Client: The target is a bacterial DUF4258 domain-containing protein: MAKIGWIEKIRHGFEADSVLYTRHAKIEMETEEFGRIFDNEVYEAVCKGEVIEEYPDDRPYPSVLILGMTTIARPLHIVCAYNADEDMAIVITVYQPDPELWIDFKRRKRS

The starting antibody Fv, numbered sequentially along each chain, is: VH: EVQLVESGGGLVKPGGSLKLSCAASGFDIDDYDMSWVRQTPEKRLEWVAMIDYLGNKKYYPDSVKGRFTISRDNAKNTLYLQMSSLRSEDTAMYYCARLYSMGLVGYWGQGTLVTVSA VL: DIQMTQSPASQSASLGESVTITCLASQTVYNFLAWYQQKPGKSPQLLIYAANKLEDGVPSRFSGSGSGTKFSFKISSLQAEDFVSYYCQQFFYEYLTFGGGTKLEIK

Consultant: All structures and binding effects here are computed, not measured in a laboratory.

Client: What happens with heavy-chain Leu104 to Phe plus light-chain Phe92 to Leu?

Consultant: Leu104, in CDR-H3, grazes target Arg59, while Phe92, in CDR-L3, lies against target Leu20 and Thr22. The pair ranks lower. Phe104 meets Arg59 and Pro60, but Leu92 loses Thr22, and heavy-chain Lys57 loses its salt bridge to target Glu28. This trial cannot separate the changes.

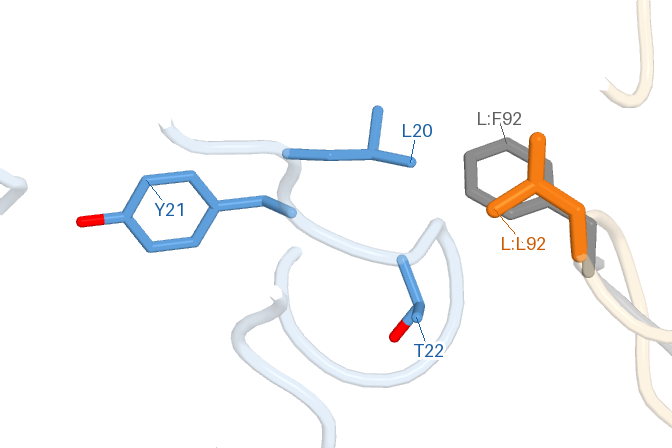
Light-chain Phe92 to Leu near target Leu20 and Thr22, with the old side chain gray, the new orange and target residues blue. The close-ups each come from a single predicted structure, whose polar contacts are dashed; some don't hold up in repeat predictions, and the text doesn't count them.

Client: And light-chain Phe91 to Trp?

Consultant: This CDR-L3 ring rests on target Pro60. The predicted loss is large. Trp keeps that contact, but light-chain Phe32 loses its own with Pro60, suggesting that the bigger ring crowds its neighbors.

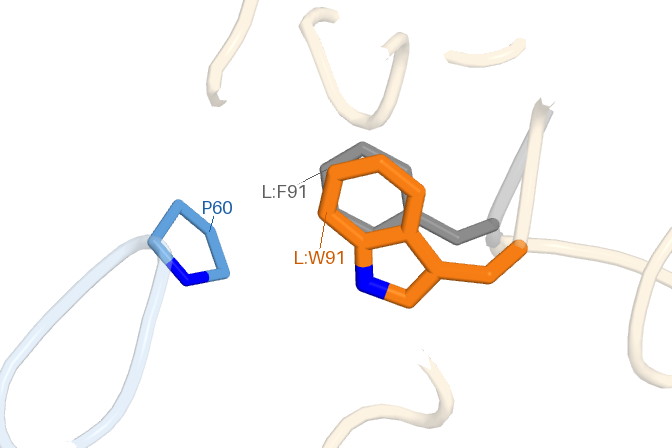
Light-chain Phe91 to Trp beside target Pro60.

Client: What about heavy-chain Leu104 to Phe alone?

Consultant: Leucine only brushes target Arg59, and replacing it is disfavored by the calculation. Phe contacts Arg59 more fully, but heavy-chain Ser101 loses target Ile92. The added bulk may shift CDR-H3.

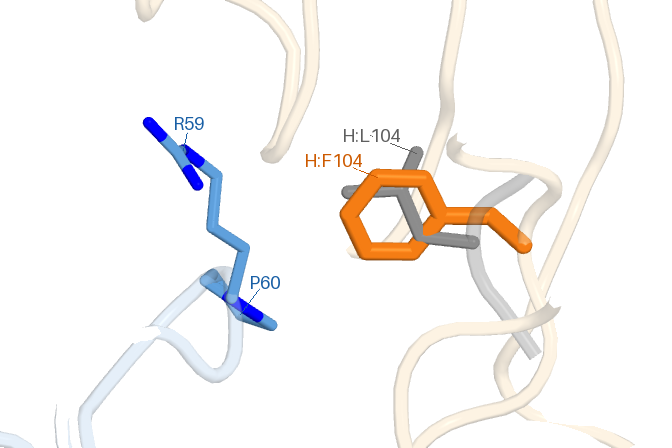
Heavy-chain Leu104 to Phe near target Arg59 and Pro60.

Client: How do heavy-chain Tyr53 to Phe and Ser101 to Phe fare together?

Consultant: Tyr53, in CDR-H2, hydrogen-bonds to target Tyr95 and leans on Arg108. Ser101, in CDR-H3, hydrogen-bonds to target Asp58 and touches Ile92. Predicted binding is improved, making this the incumbent. Phe53 lies against Tyr95 and Arg108. Phe101 keeps the backbone bond to Asp58 and spreads across Tyr55, Val79 and Ile92. Covering these hydrophobic strand residues probably helps, though neither change is isolated.

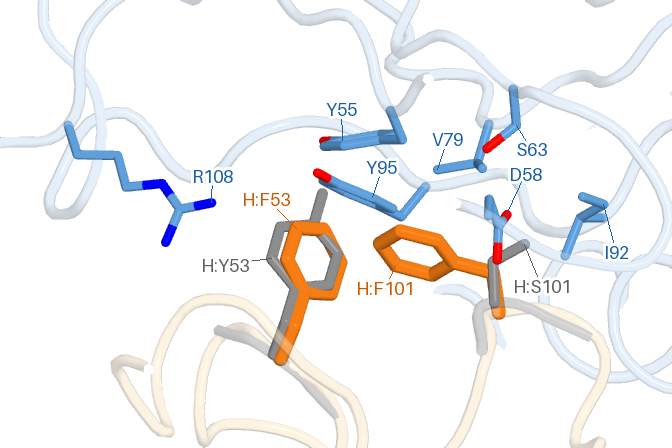
Heavy-chain Ser101 to Phe and Tyr53 to Phe among target Tyr55, Asp58, Val79, Ile92, Tyr95 and Arg108.

Client: What does light-chain Glu94 to Val do?

Consultant: In the incumbent, this CDR-L3 glutamate pairs with Arg23 and touches His24 and Ile27 on a target helix. The variant ranks worse. Val retains only His24, and the bridge from heavy-chain Lys57 to target Glu28 also goes. A short, uncharged side chain seems ill suited beside Arg23.

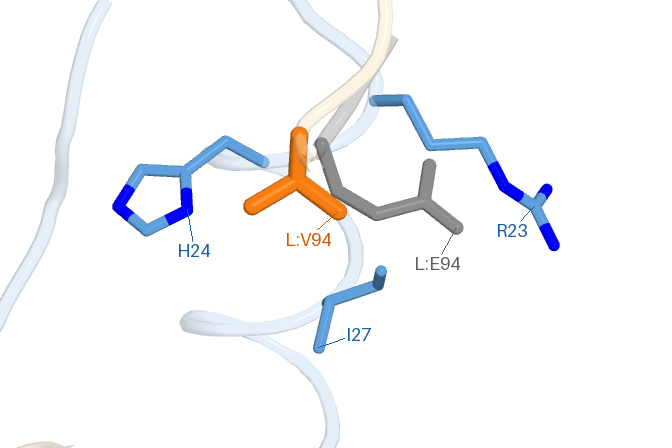
Light-chain Glu94 to Val near target Arg23, His24 and Ile27.

Client: Suppose we take heavy-chain Phe53 to Val and Phe101 to Ala?

Consultant: Phe53 contacts target Tyr95 and Arg108; Phe101 covers Tyr55, Asp58, Val79 and Ile92. This ranks far lower. Val53 makes no lasting contact, and Ala101 keeps only Ile92 and the backbone bond to Asp58. Lost hydrophobic coverage is the likely cause, with each position's share unknown.

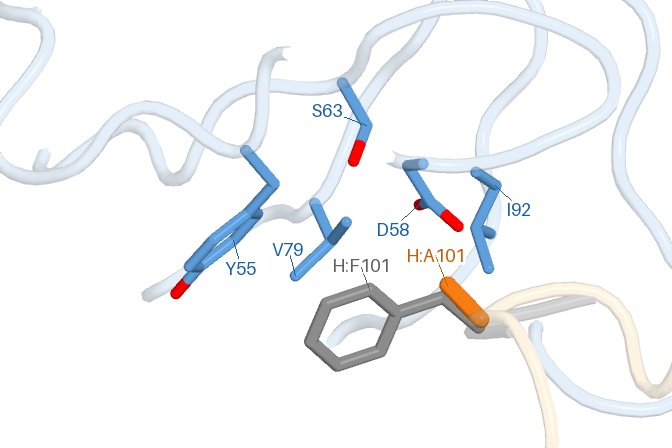
Heavy-chain Phe101 to Ala near target Tyr55, Asp58, Val79 and Ile92.

Client: And heavy-chain Asp30 to Tyr?

Consultant: This CDR-H1 residue hydrogen-bonds to target Arg108 through its backbone. Predicted binding is essentially unchanged. Tyr preserves that bond, which needs no particular side chain, and adds contact with target Arg110 to no evident benefit.

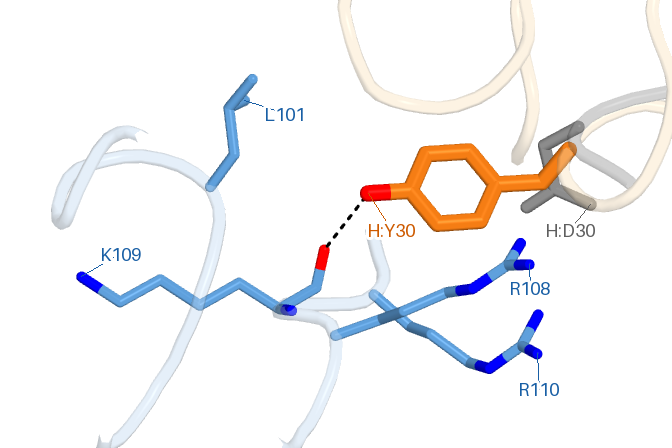
Heavy-chain Asp30 to Tyr near target Arg108 and Arg110.

Client: What about heavy-chain Phe53 to Trp with Tyr59 to Ser?

Consultant: Both are in CDR-H2. Phe53 sits against target Tyr95 and Arg108, while Tyr59 touches His24 and hydrogen-bonds to Glu28. The pair ranks about level with the incumbent. Trp53 meets Tyr55, Trp102 and Arg108, and Ser59 falls out of contact. A gain could be offsetting a loss, or both changes could be neutral.

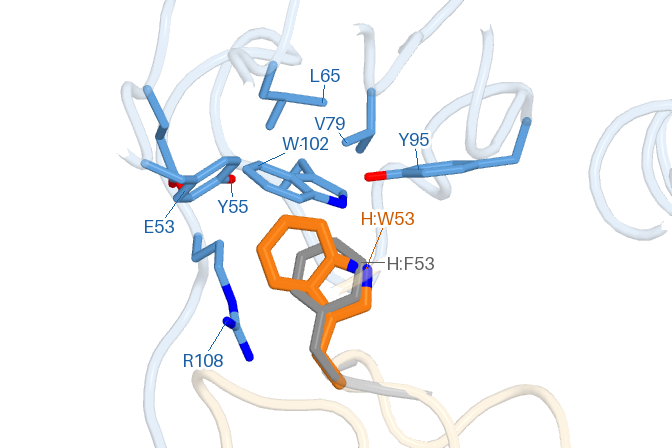
Heavy-chain Phe53 to Trp near target Tyr55, Tyr95, Trp102 and Arg108.

Client: How does heavy-chain Gly55 to Arg do?

Consultant: This CDR-H2 glycine has no stable contact with the target. The change brings a predicted gain and joins the incumbent. Arg forms a salt bridge with target Glu28 and lies along Tyr95, while heavy-chain Leu54 picks up target Leu65. A long side chain with a polar tip probably helps by reaching surface that glycine leaves unused.

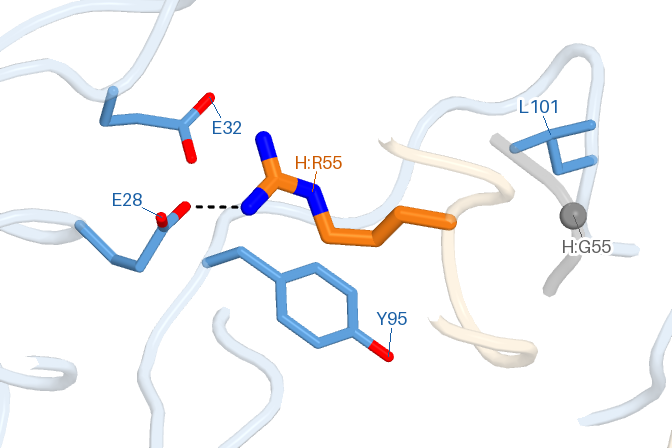
Heavy-chain Gly55 to Arg near target Glu28 and Tyr95, with the old binder laid onto the new pose.

Client: And its neighbor, heavy-chain Leu54 to Phe?

Consultant: Leu54 nestles against target Leu65, Tyr95 and Trp102. The ranking hardly moves. Phe contacts Tyr55, Val79 and Tyr95 and gains a backbone hydrogen bond to Arg108, but heavy-chain Asp30 and Asp31 lose that arginine. The exchanges apparently balance.

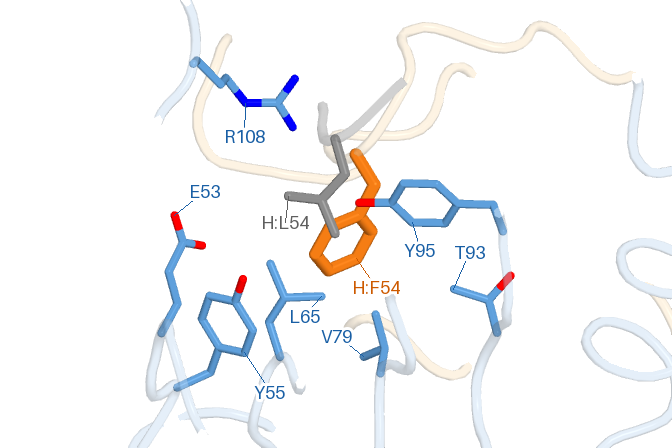
Heavy-chain Leu54 to Phe among target Tyr55, Leu65, Val79, Tyr95 and Arg108.

Client: What comes of heavy-chain Tyr100 to His with light-chain Tyr49 to Leu?

Consultant: Tyr100, in CDR-H3, lies against target Asp58 and Arg59; the framework residue Tyr49 meets Arg59 and Pro60. The calculation shows no clear preference. Both replacements keep those loop contacts, which may be what matters, since new hydrogen bonds from His100 to Asp58 and the Arg59 backbone bring no net gain.

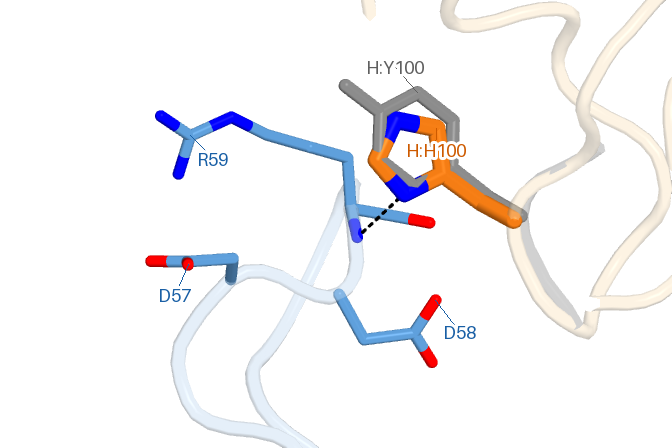
Heavy-chain Tyr100 to His beside target Asp57, Asp58 and Arg59.

Client: And light-chain Tyr30 to Phe?

Consultant: This CDR-L1 tyrosine rests against target Leu20. Predicted binding stays about the same. Phe holds the same contact, so the hydroxyl looks dispensable.

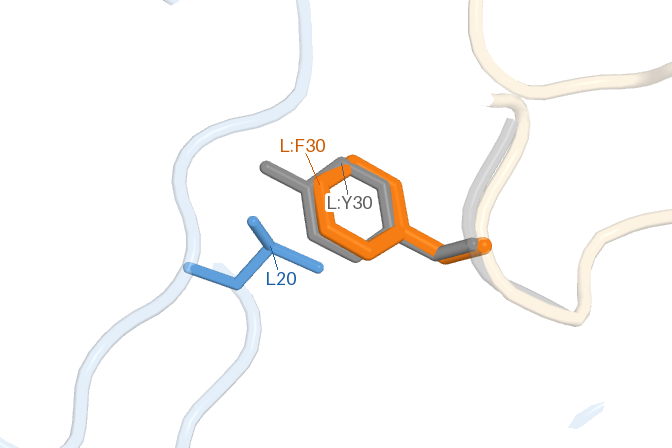
Light-chain Tyr30 to Phe beside target Leu20.

Client: What about light-chain Tyr30 to Asp?

Consultant: That removes the ring lying on target Leu20. It too ranks level. Asp scarcely reaches Leu20, suggesting that this contact contributes little, although a new hydrogen bond from light-chain Tyr49 to target Arg59 could compensate.

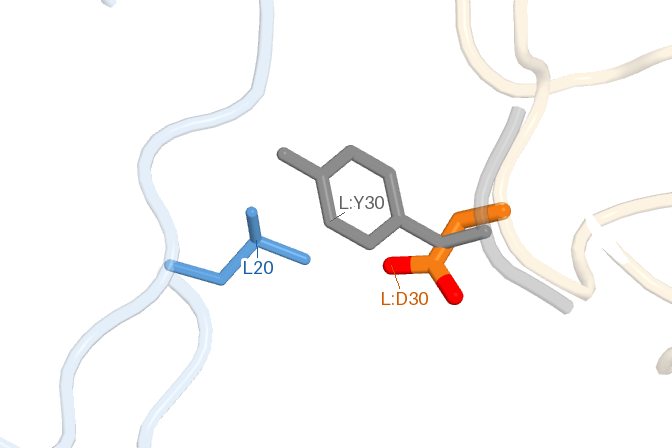
Light-chain Tyr30 to Asp beside target Leu20.

Client: How about heavy-chain Arg55 to Gln with light-chain Phe91 to Leu?

Consultant: Arg55 pairs with target Glu28 and touches Tyr95; Phe91 sits on Pro60. There is no clear predicted gain or loss. Gln55 hydrogen-bonds to Glu28 and keeps Tyr95, so the positive charge may be optional. Leu91 loses Pro60, yet shrinking this residue appears better tolerated than enlarging it, at least in this pairing.

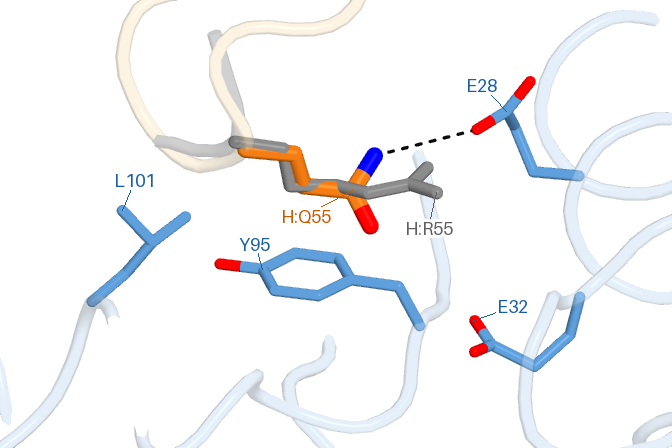
Heavy-chain Arg55 to Gln near target Glu28 and Tyr95.

Client: And heavy-chain Asp30 to Asn?

Consultant: Asp30 contributes its backbone bond to target Arg108. The variant ranks about the same. Asn keeps the bond, again suggesting that the side chain matters little.

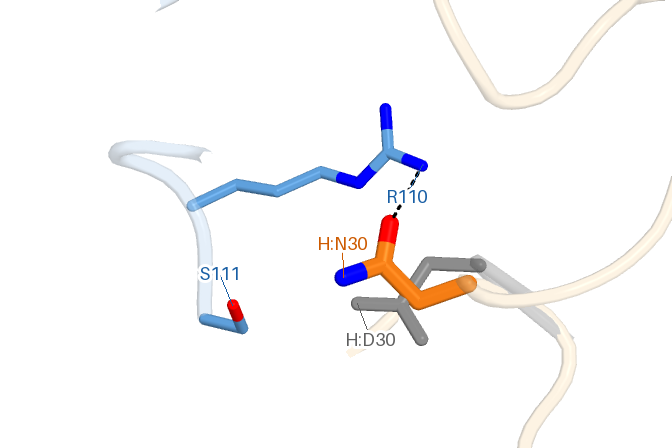
Heavy-chain Asp30 to Asn near target Arg110 and Ser111.

Client: What happens with heavy-chain Leu54 to Val plus light-chain Tyr95 to Lys?

Consultant: Leu54 touches the target's Leu65, Tyr95 and Trp102, while light-chain Tyr95, in CDR-L3, just skims target His24. Predicted binding is sharply reduced. Val54 keeps only target Tyr95, Lys95 makes no lasting contact, and heavy-chain Asp30 and Asp31 lose target Arg108. Valine may be too short for this hydrophobic patch, but the lysine could also be responsible.

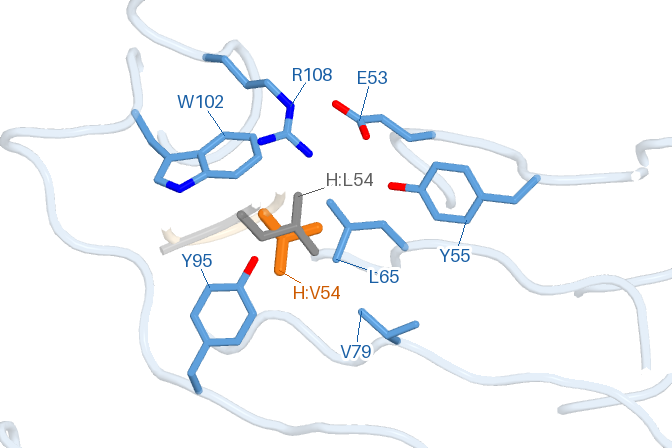
Heavy-chain Leu54 to Val near target Leu65, Tyr95 and Trp102.

Client: And light-chain Phe92 to Lys?

Consultant: Phe92 lies along target Leu20, Tyr21 and Thr22, with a backbone-to-backbone hydrogen bond to Arg23. The ranking is about unchanged. Lys only grazes Thr22 and Arg23, and the contacts do not explain why that costs so little.

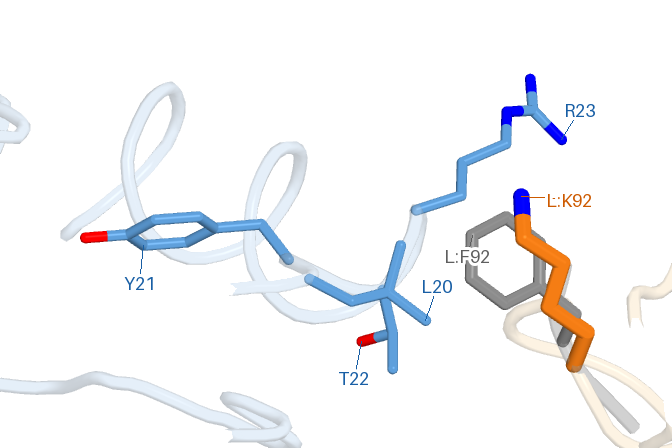
Light-chain Phe92 to Lys along target Leu20, Tyr21, Thr22 and Arg23.

Client: Which design is best overall?

Consultant: The incumbent, carrying heavy-chain Tyr53 to Phe, Gly55 to Arg and Ser101 to Phe, ranks far higher than the start, with a confidently predicted interface. Its sequence is: VH: EVQLVESGGGLVKPGGSLKLSCAASGFDIDDYDMSWVRQTPEKRLEWVAMIDFLRNKKYYPDSVKGRFTISRDNAKNTLYLQMSSLRSEDTAMYYCARLYFMGLVGYWGQGTLVTVSA VL: DIQMTQSPASQSASLGESVTITCLASQTVYNFLAWYQQKPGKSPQLLIYAANKLEDGVPSRFSGSGSGTKFSFKISSLQAEDFVSYYCQQFFYEYLTFGGGTKLEIK

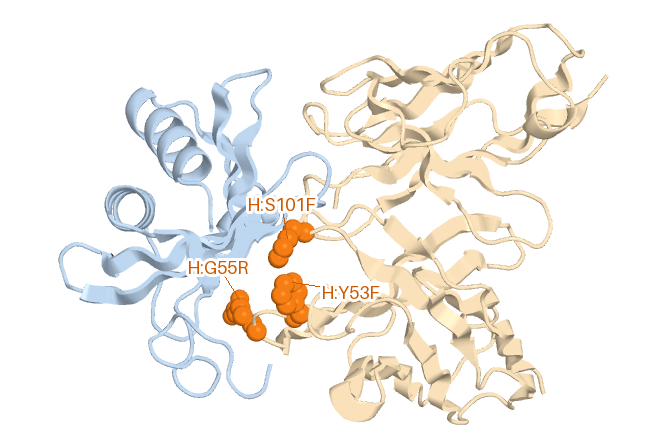
The final complex, with the target pale blue, the binder pale orange and side chains differing from the start as orange spheres.

Client: So what does this target want from a binder?

Consultant: The predictions favor hydrophobic coverage of its strands and nearby Trp102: aromatic rings at heavy-chain 53 and 101, with Leu or Phe at 54. They also favor a long polar residue at heavy-chain 55, Arg or possibly Gln, reaching target Glu28 and Tyr95. Glu is preferred to Val at light-chain 94, although its contacts are not steady in the final model. Heavy-chain 30 and light-chain 30 and 92 look permissive.

They disfavor extra bulk near target Arg59 and Pro60, namely Trp at light-chain 91 or Phe at heavy-chain 104. Shrinking heavy-chain 53 and 101 together is strongly disfavored, as is combining Val at heavy-chain 54 with Lys at light-chain 95.